# Nanobody design against a Thermodesulfobacteriota RelE/StbE toxin

The target is a type II toxin-antitoxin system mRNA interferase toxin of the RelE/StbE family, from Thermodesulfobacteriota.

Target sequence: MAWKVEFSNVAERQIHKLDRHVQQRIIDWLSDRIEGCKDPRHFGEPLKGGKAGFWRYRIGNYRILCELQDDRLVVLALNVGHRREIYSRKR

Starting nanobody, numbered sequentially: QVQLVESGGGLVQAGGSLRLSCAASGFTFSTQPMAWYRQAPGKEREWVAAIGPDPRGRKYADSVKGRFTISRDNAKNTVYLQMNSLKPEDTAVYYCYVDLYDDYWGQGTQVTVSA

In silico complex, binder last:
């Protein structure tokens, strides 16, 4: 069985507020790497210091917080956040 | 500014109970997973429990399952940790935590469980 991506109402509303091409970039990233995958933990990282089942993916300047639901094979996107110090990432 | 303020720690005998609170401000509390961590002297900080924005998304470390209950009250911007059947190995500083682009921690509240 393969994993699927779902969005909470909160995450969906947050994504819809973004520029169209940013929305598409986030959706494409998740579709290319997570939708249909065997192991969603291959990318991203767990919530700091724990195995809580909450996971985060970094997509450009955005971070997607997710709940990994092993019993349903679902990655549930909970919210979307922008990186506060974008300029600190420039080479 | 983001603030997390823990309270409710103290000294208790083994088998006793304590309820910790973490008052949160400076962010939209209702949309964020919240967690409790603890750190015993000389040990690394370890995860204890987490709660999603949806209350049915509660998770616990194996060492506290059945004894601790995490909950939240979004109207009060507060997350709780009910600790029952406390053991000496539960002695630690307990920290409230939220992931908001960066990691945010409270200052911690001491829990001491005497034999």
């Amino acid at each position: 069985m393969a994993w699927k991506v779902e969005f909470s109402n909160v995450a969906e509303r947050q994504i819809h507020k973004l520029d169209r091409h940013v929305q598409q970039r986030i959706i494409d990233w998740l579709s290319d790497r997570i939708e249909g995958c065997k192991d969603p933990r291959h990318f991203g990282e767990p919530l700091k210091g724990g195995k809580a089942g909450f996971w985060r993916y970094r997509i450009g300047n955005y971070r997607i917080l997710c709940e990994l639901q092993d019993d349903r094979l679902v990655v549930l996107a909970l919210n979307v956040g922008h990186r506060r110090e974008i300029y600190s990432r420039k080479r | 500014q983001v603030q997390l303020v823990e309270s409710g720690g103290g000294l208790v005998q083994a088998g006793g109970s304590l309820r910790l609170s973490c008052a949160a401000s400076g962010f939209t509390f209702s949309t964020q997973p919240m967690a409790w961590y603890r750190q015993a002297p000389g040990k690394e900080r370890e995860w204890v429990a987490a709660i999603g924005p949806d209350p049915r998304g509660r998770k616990y470390a194996d060492s506290v399952k059945g004894r601790f209950t995490i909950s939240r009250d979004n109207a009060k911007n507060t997350v709780y940790l009910q600790m029952n059947s406390l053991k000496p190995e539960d002695t630690a500083v307990y920290y409230c935590y939220v992931d908001l682009y960066d990691d945010y921690w409270g200052q911690g509240t001491q829990v001491t469980v005497s034999a």

All structures and effects on binding described here are computed predictions, not measurements.

## CDR2 and CDR3 at target L47 and F54

Round 1 mutates the binder from I to T at position 51 (CDR2) and Y to G at position 97 (CDR3). I51 grazes target F54, and Y97 rests on target L47. The variant is predicted to have lower affinity, so the starting design remains the template. No reliable pose emerges, and neither mutation can be blamed alone.

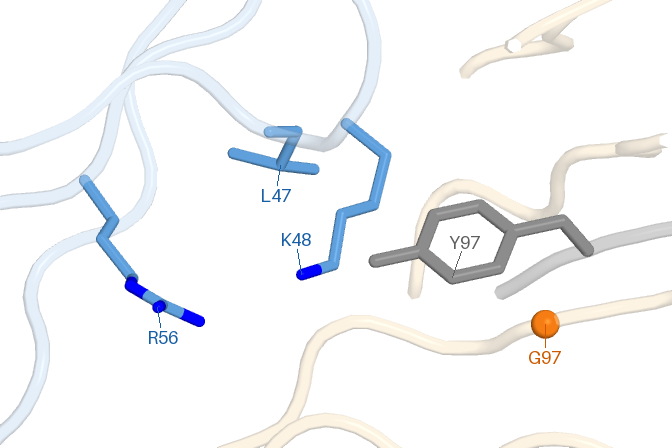
Y to G at position 97 near target L47, K48 and R56, with the old side chain gray, the new one orange and target residues blue. Throughout, dashed lines are the polar contacts of just the one model drawn; the text follows the consensus of the predictions, so the two can differ.

Round 2 tries G to D at position 57 (CDR2), which skims target F54 and E67, with Y to V at position 97, over target L47. The modeled complex suggests essentially unchanged binding, and the template stays. In a shifted pose, D57 meets target F54 but sits near the like charge of E67, perhaps an offsetting cost. V97 only brushes target K48.

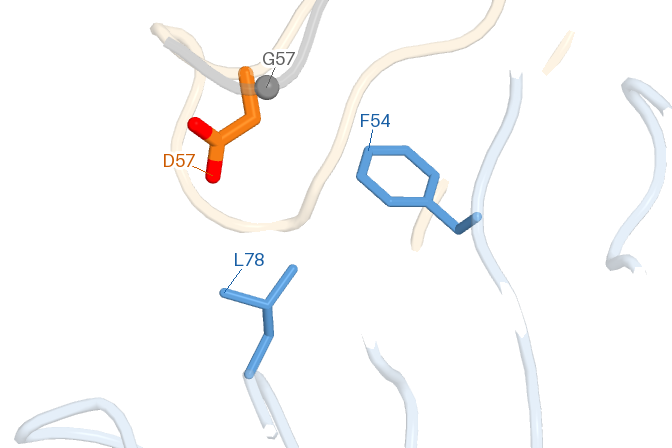
G to D at position 57 near target F54 and L78, with the old binder laid onto the new pose.

## The loops along the target's basic face

Round 3 changes Y to F at position 104, a CDR3 residue that hardly reaches target R84. With this in place, the target is predicted to be engaged about as well as by the template, which is retained. F104 lies against target Y87 and CDR3 gains contact with target I86, but binder D103 loses its salt bridge to R56, possibly an even trade.

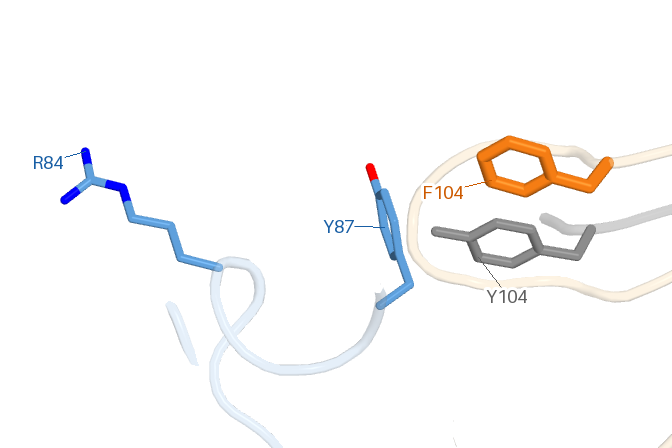
Y to F at position 104, with target R84 and Y87.

Round 4 changes Q to V at position 32 (CDR1), where glutamine hydrogen-bonds to target N79. Predicted binding resembles the template's, and the mutation is not kept. Valine's side chain cannot hydrogen-bond and only grazes target R63 and N79, so that bond appears dispensable.

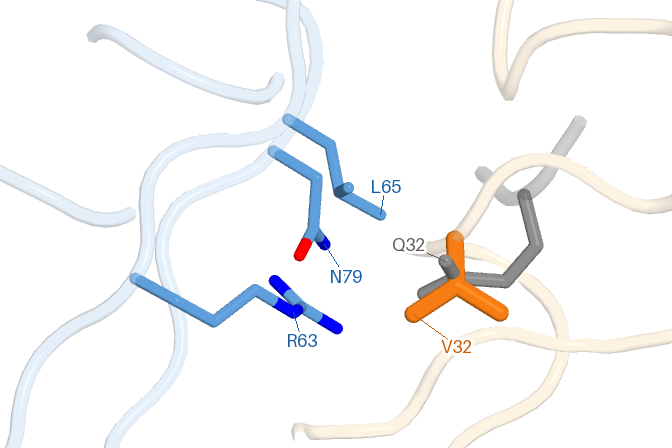
Q to V at position 32, with target R63, L65 and N79.

Round 5 pairs G to S at position 57, near target F54 and E67, with Y to N at position 101 (CDR3), whose ring lies along target G81 through R84. Together they conserve predicted affinity, leaving the template unchanged. The pose shifts: S57 hydrogen-bonds to target E67, while N101 makes only glancing contacts. The new bond may compensate for lost packing.

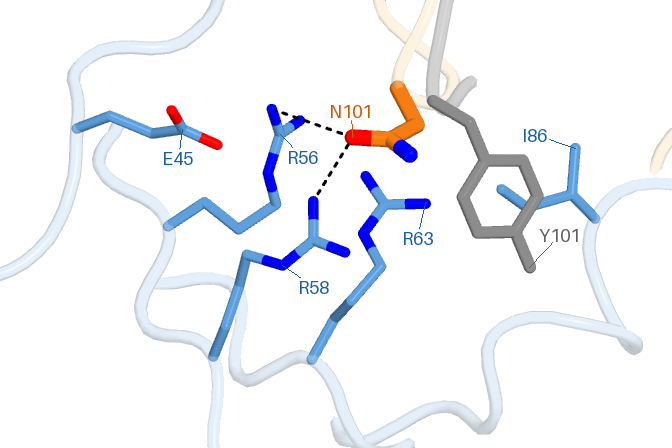
Y to N at position 101 near target R56, R58 and R63, with the old binder laid onto the new pose.

Round 6 makes two CDR2 mutations, P to V at position 53 and K to R at position 59. P53 grazes target L78, and K59 lies against target A52 and G53. The pair is predicted to preserve affinity and is not adopted. V53 skims target V10, while R59 contacts F54 and forms a salt bridge with E67. Binder T31 loses its packing on V10, which may offset these gains.

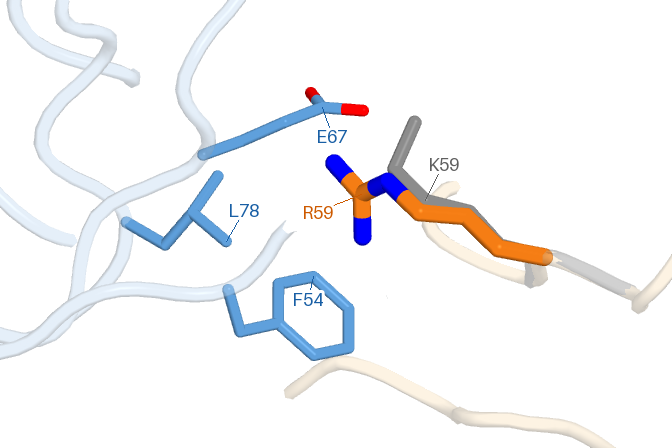
K to R at position 59 near target F54, E67 and L78, with the old binder laid onto the new pose.

Round 7 changes Y to Q at position 101, replacing the ring beside target G81 through R84. The model suggests little change in binding, and the template stands. The pose is uncertain, so this is only weak evidence that the ring is expendable.

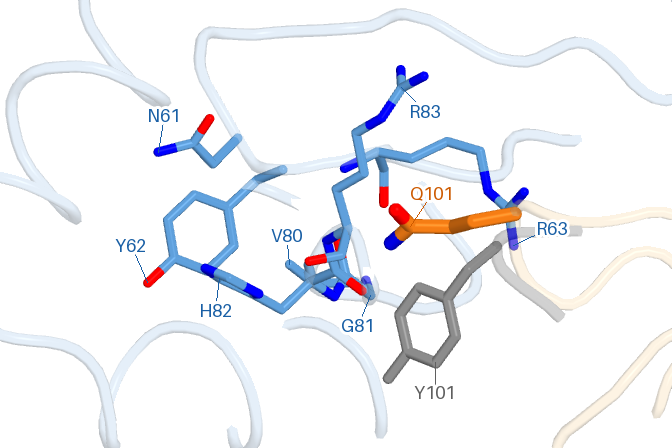
Y to Q at position 101 near target R63, H82 and R83, with the variant laid onto the earlier design's pose.

Round 8 combines P to S at position 53, by target L78, with Y to R at position 101, along target G81 through R84. This variant is predicted to engage the target worse than the template and is dropped. It has no dependable pose. Repulsion between R101 and the target's arginines is plausible, but replacing the proline could also matter.

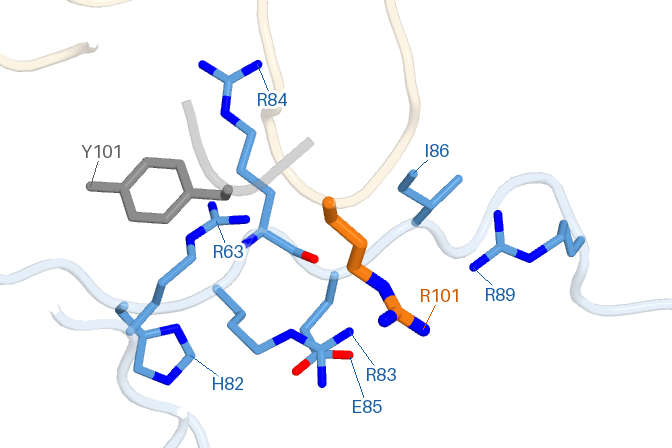
Y to R at position 101, with target R63, H82, R83 and R84.

Round 9 tries P to I at position 53, by target L78, and D to S at position 103 (CDR3), which forms salt bridges with target K48 and R56. Computed binding is similar to the template's, so neither is kept. I53 reaches target V10, while S103 loses both bridges. Either those bridges contribute little or the added packing makes up for them.

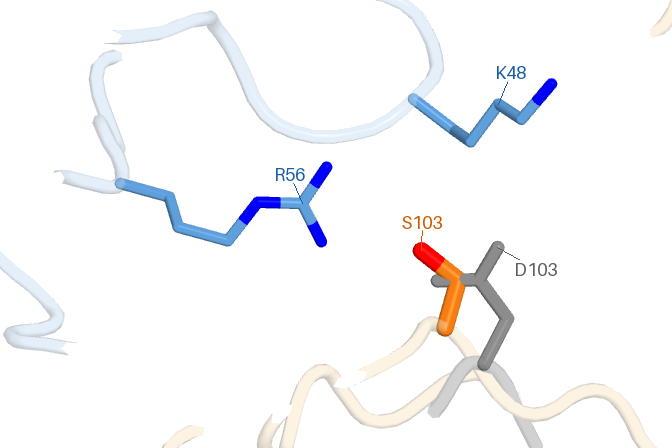
D to S at position 103, with target K48 and R56.

## Around target F54 and R63

Round 10 changes G to T at position 52 (CDR2), which only skims target F54. The mutation improves predicted affinity and enters the template. T52 now sits against the F54 ring, probably filling space that glycine leaves empty. Binder Q32 loses its hydrogen bond to target N79, again with no evident penalty.

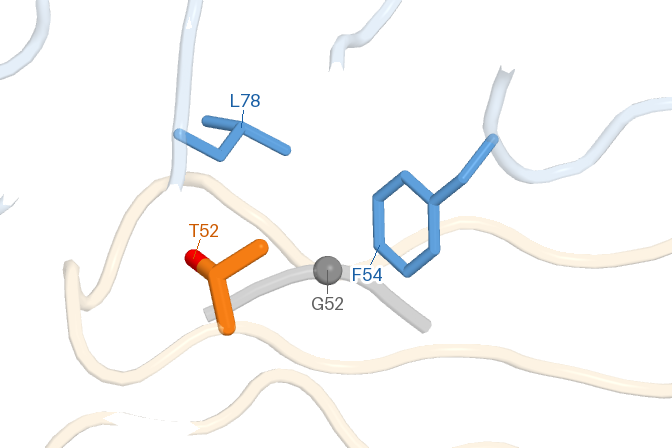
G to T at position 52, with target F54 and L78.

Round 11 pairs F to H at position 27 (CDR1) with D to S at position 99 (CDR3). F27 has no stable target contact. D99 forms salt bridges with target R56 and R63, hydrogen-bonds to R63 through its backbone and rests on L47. The pair is predicted to lower affinity and is discarded. The pose moves, H27 makes no lasting contact, and S99 only brushes target L47 and R56. The missing charge is the likeliest cause, though it is not isolated here.

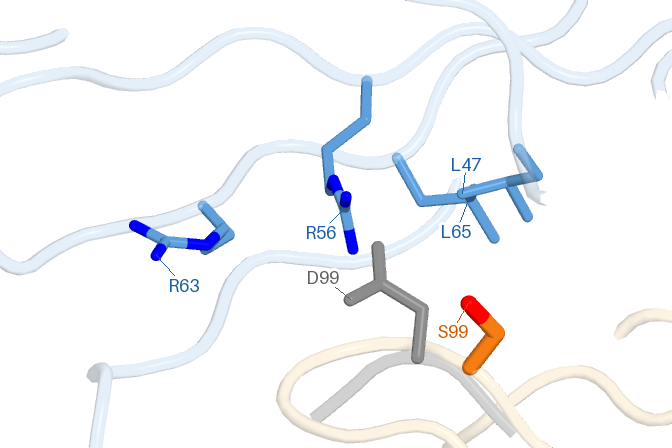
D to S at position 99, with target L47, R56, R63 and L65.

Round 12 changes P to L at position 33 (CDR1), which in the current template contacts target L65 and N79. The modeled complex suggests much tighter binding, and this variant becomes the template. L33 spans target F54 and L65, and binder K59 gains a hydrogen bond to the backbone of target A52. The longer, flexible leucine likely buries this hydrophobic patch more fully than proline.

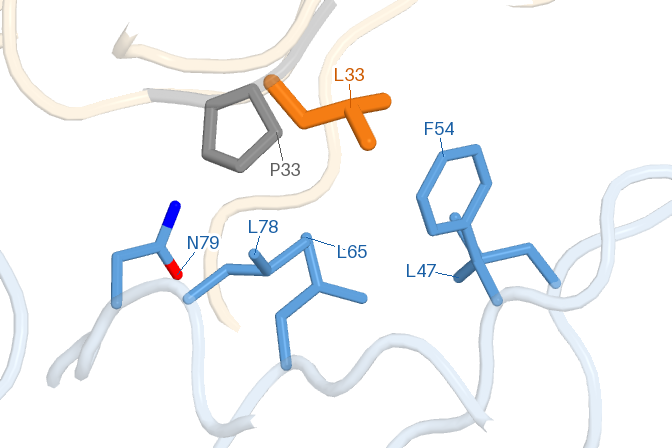
P to L at position 33, with target L47, F54, L65, L78 and N79.

Round 13 combines P to H at position 53, now grazing target V10, with D to Y at position 99, the partner of target R56 and R63. With both in place, predicted engagement is far worse, and the template is retained. H53 contacts target V10 and Y99 lies against L47, R56 and L65, but the salt bridges vanish and binder Y101 loses hold of target R58. Extra packing apparently cannot replace the charge, although H53 may share the blame.

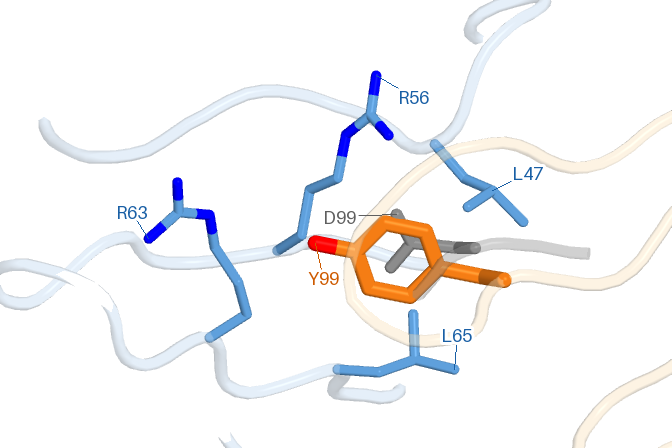
D to Y at position 99, with target L47, R56, R63 and L65.

## The loops at target R56, R58 and R84

Round 14 makes Y to W at position 101 and D to E at position 103. Y101 now lies among target R58, N61 through R63, H82 and R83, hydrogen-bonding to R58 and G60. D103 pairs with target R56. Predicted binding resembles the template's, and neither mutation is carried forward. W101 keeps most contacts, exchanging G60 and H82 for Y87, while E103 switches to target K48. These conservative changes seem to trade equivalent interactions.

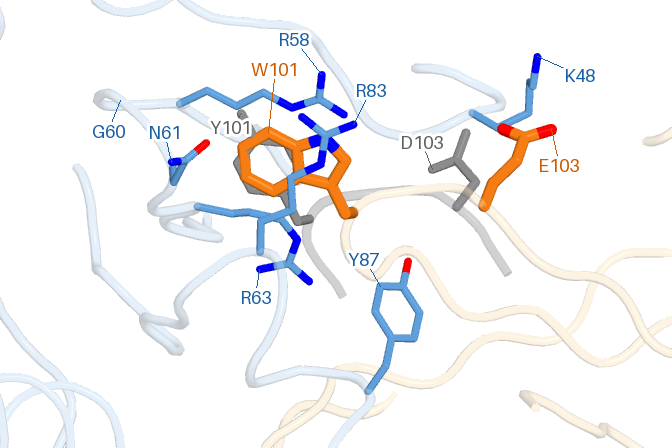
Y to W at position 101 and D to E at position 103, with target K48, R58, R63, R83 and Y87.

Round 15 introduces G to E at position 26 (CDR1) and G to T at position 57. Neither glycine has a steady target contact in this template. Predicted affinity improves, and both join the template. E26 makes a backbone hydrogen bond with target R84, and its charge may suit this basic region. T57 still has no stable contact but could stiffen CDR2, so the credit cannot be assigned.

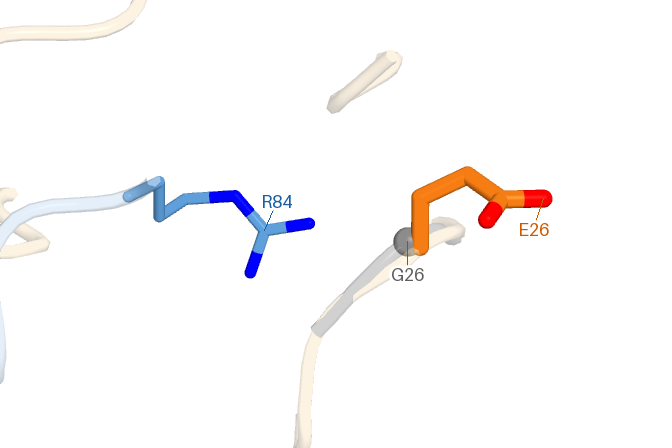
G to E at position 26, with target R84.

Round 16 changes D to G at position 99, which pairs with target R56 and R63 and rests on L47. The mutation is predicted to lower affinity sharply and is rejected. G99 keeps the backbone hydrogen bond to R63 but loses both salt bridges, while binder V2 and E26 release target R84. This single change points to the aspartate side chain as an anchor, consistent with the serine and tyrosine variants.

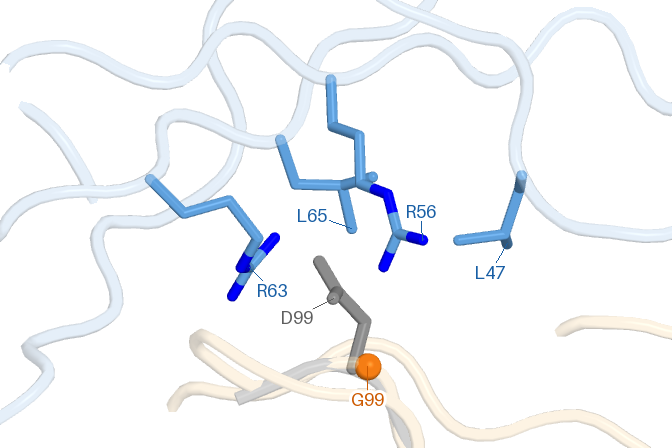
D to G at position 99, with target L47, R56, R63 and L65.

## The whole interface

The best design comes from round 15 and carries E26, L33, T52 and T57. It has a confidently modeled interface and is predicted to bind far better than the start.

Final sequence: QVQLVESGGGLVQAGGSLRLSCAASEFTFSTQLMAWYRQAPGKEREWVAAITPDPRTRKYADSVKGRFTISRDNAKNTVYLQMNSLKPEDTAVYYCYVDLYDDYWGQGTQVTVSA

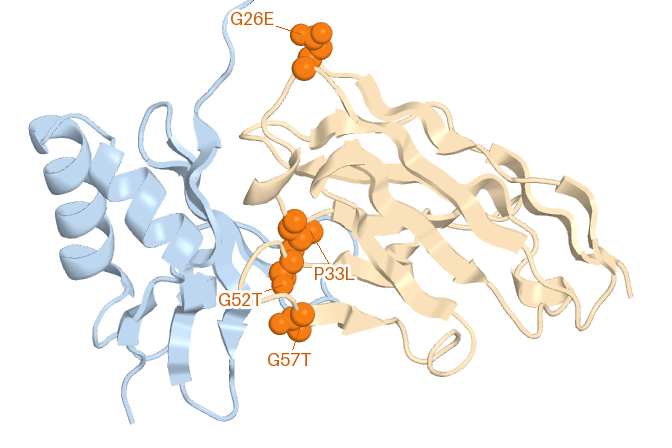
The final complex, with the target pale blue, the binder pale orange and side chains that differ from the start as orange spheres.

The predictions favor a charged anchor beside a well-covered hydrophobic patch. Binder position 99 needs its aspartate against target R56 and R63. Leucine at 33 covers target F54 and L65, and threonine at 52 adds packing on F54. Glutamate at 26, near target R84, and threonine at 57 are favored as a pair.

Binder positions 32, 103 and 104 are more forgiving, and 101 accepts several neutral residues in the variants tried. Avoid uncharged replacements at 99. Be cautious with arginine at 101 and glycine at 97, though each is predicted to weaken binding only in a double mutant with an uncertain pose.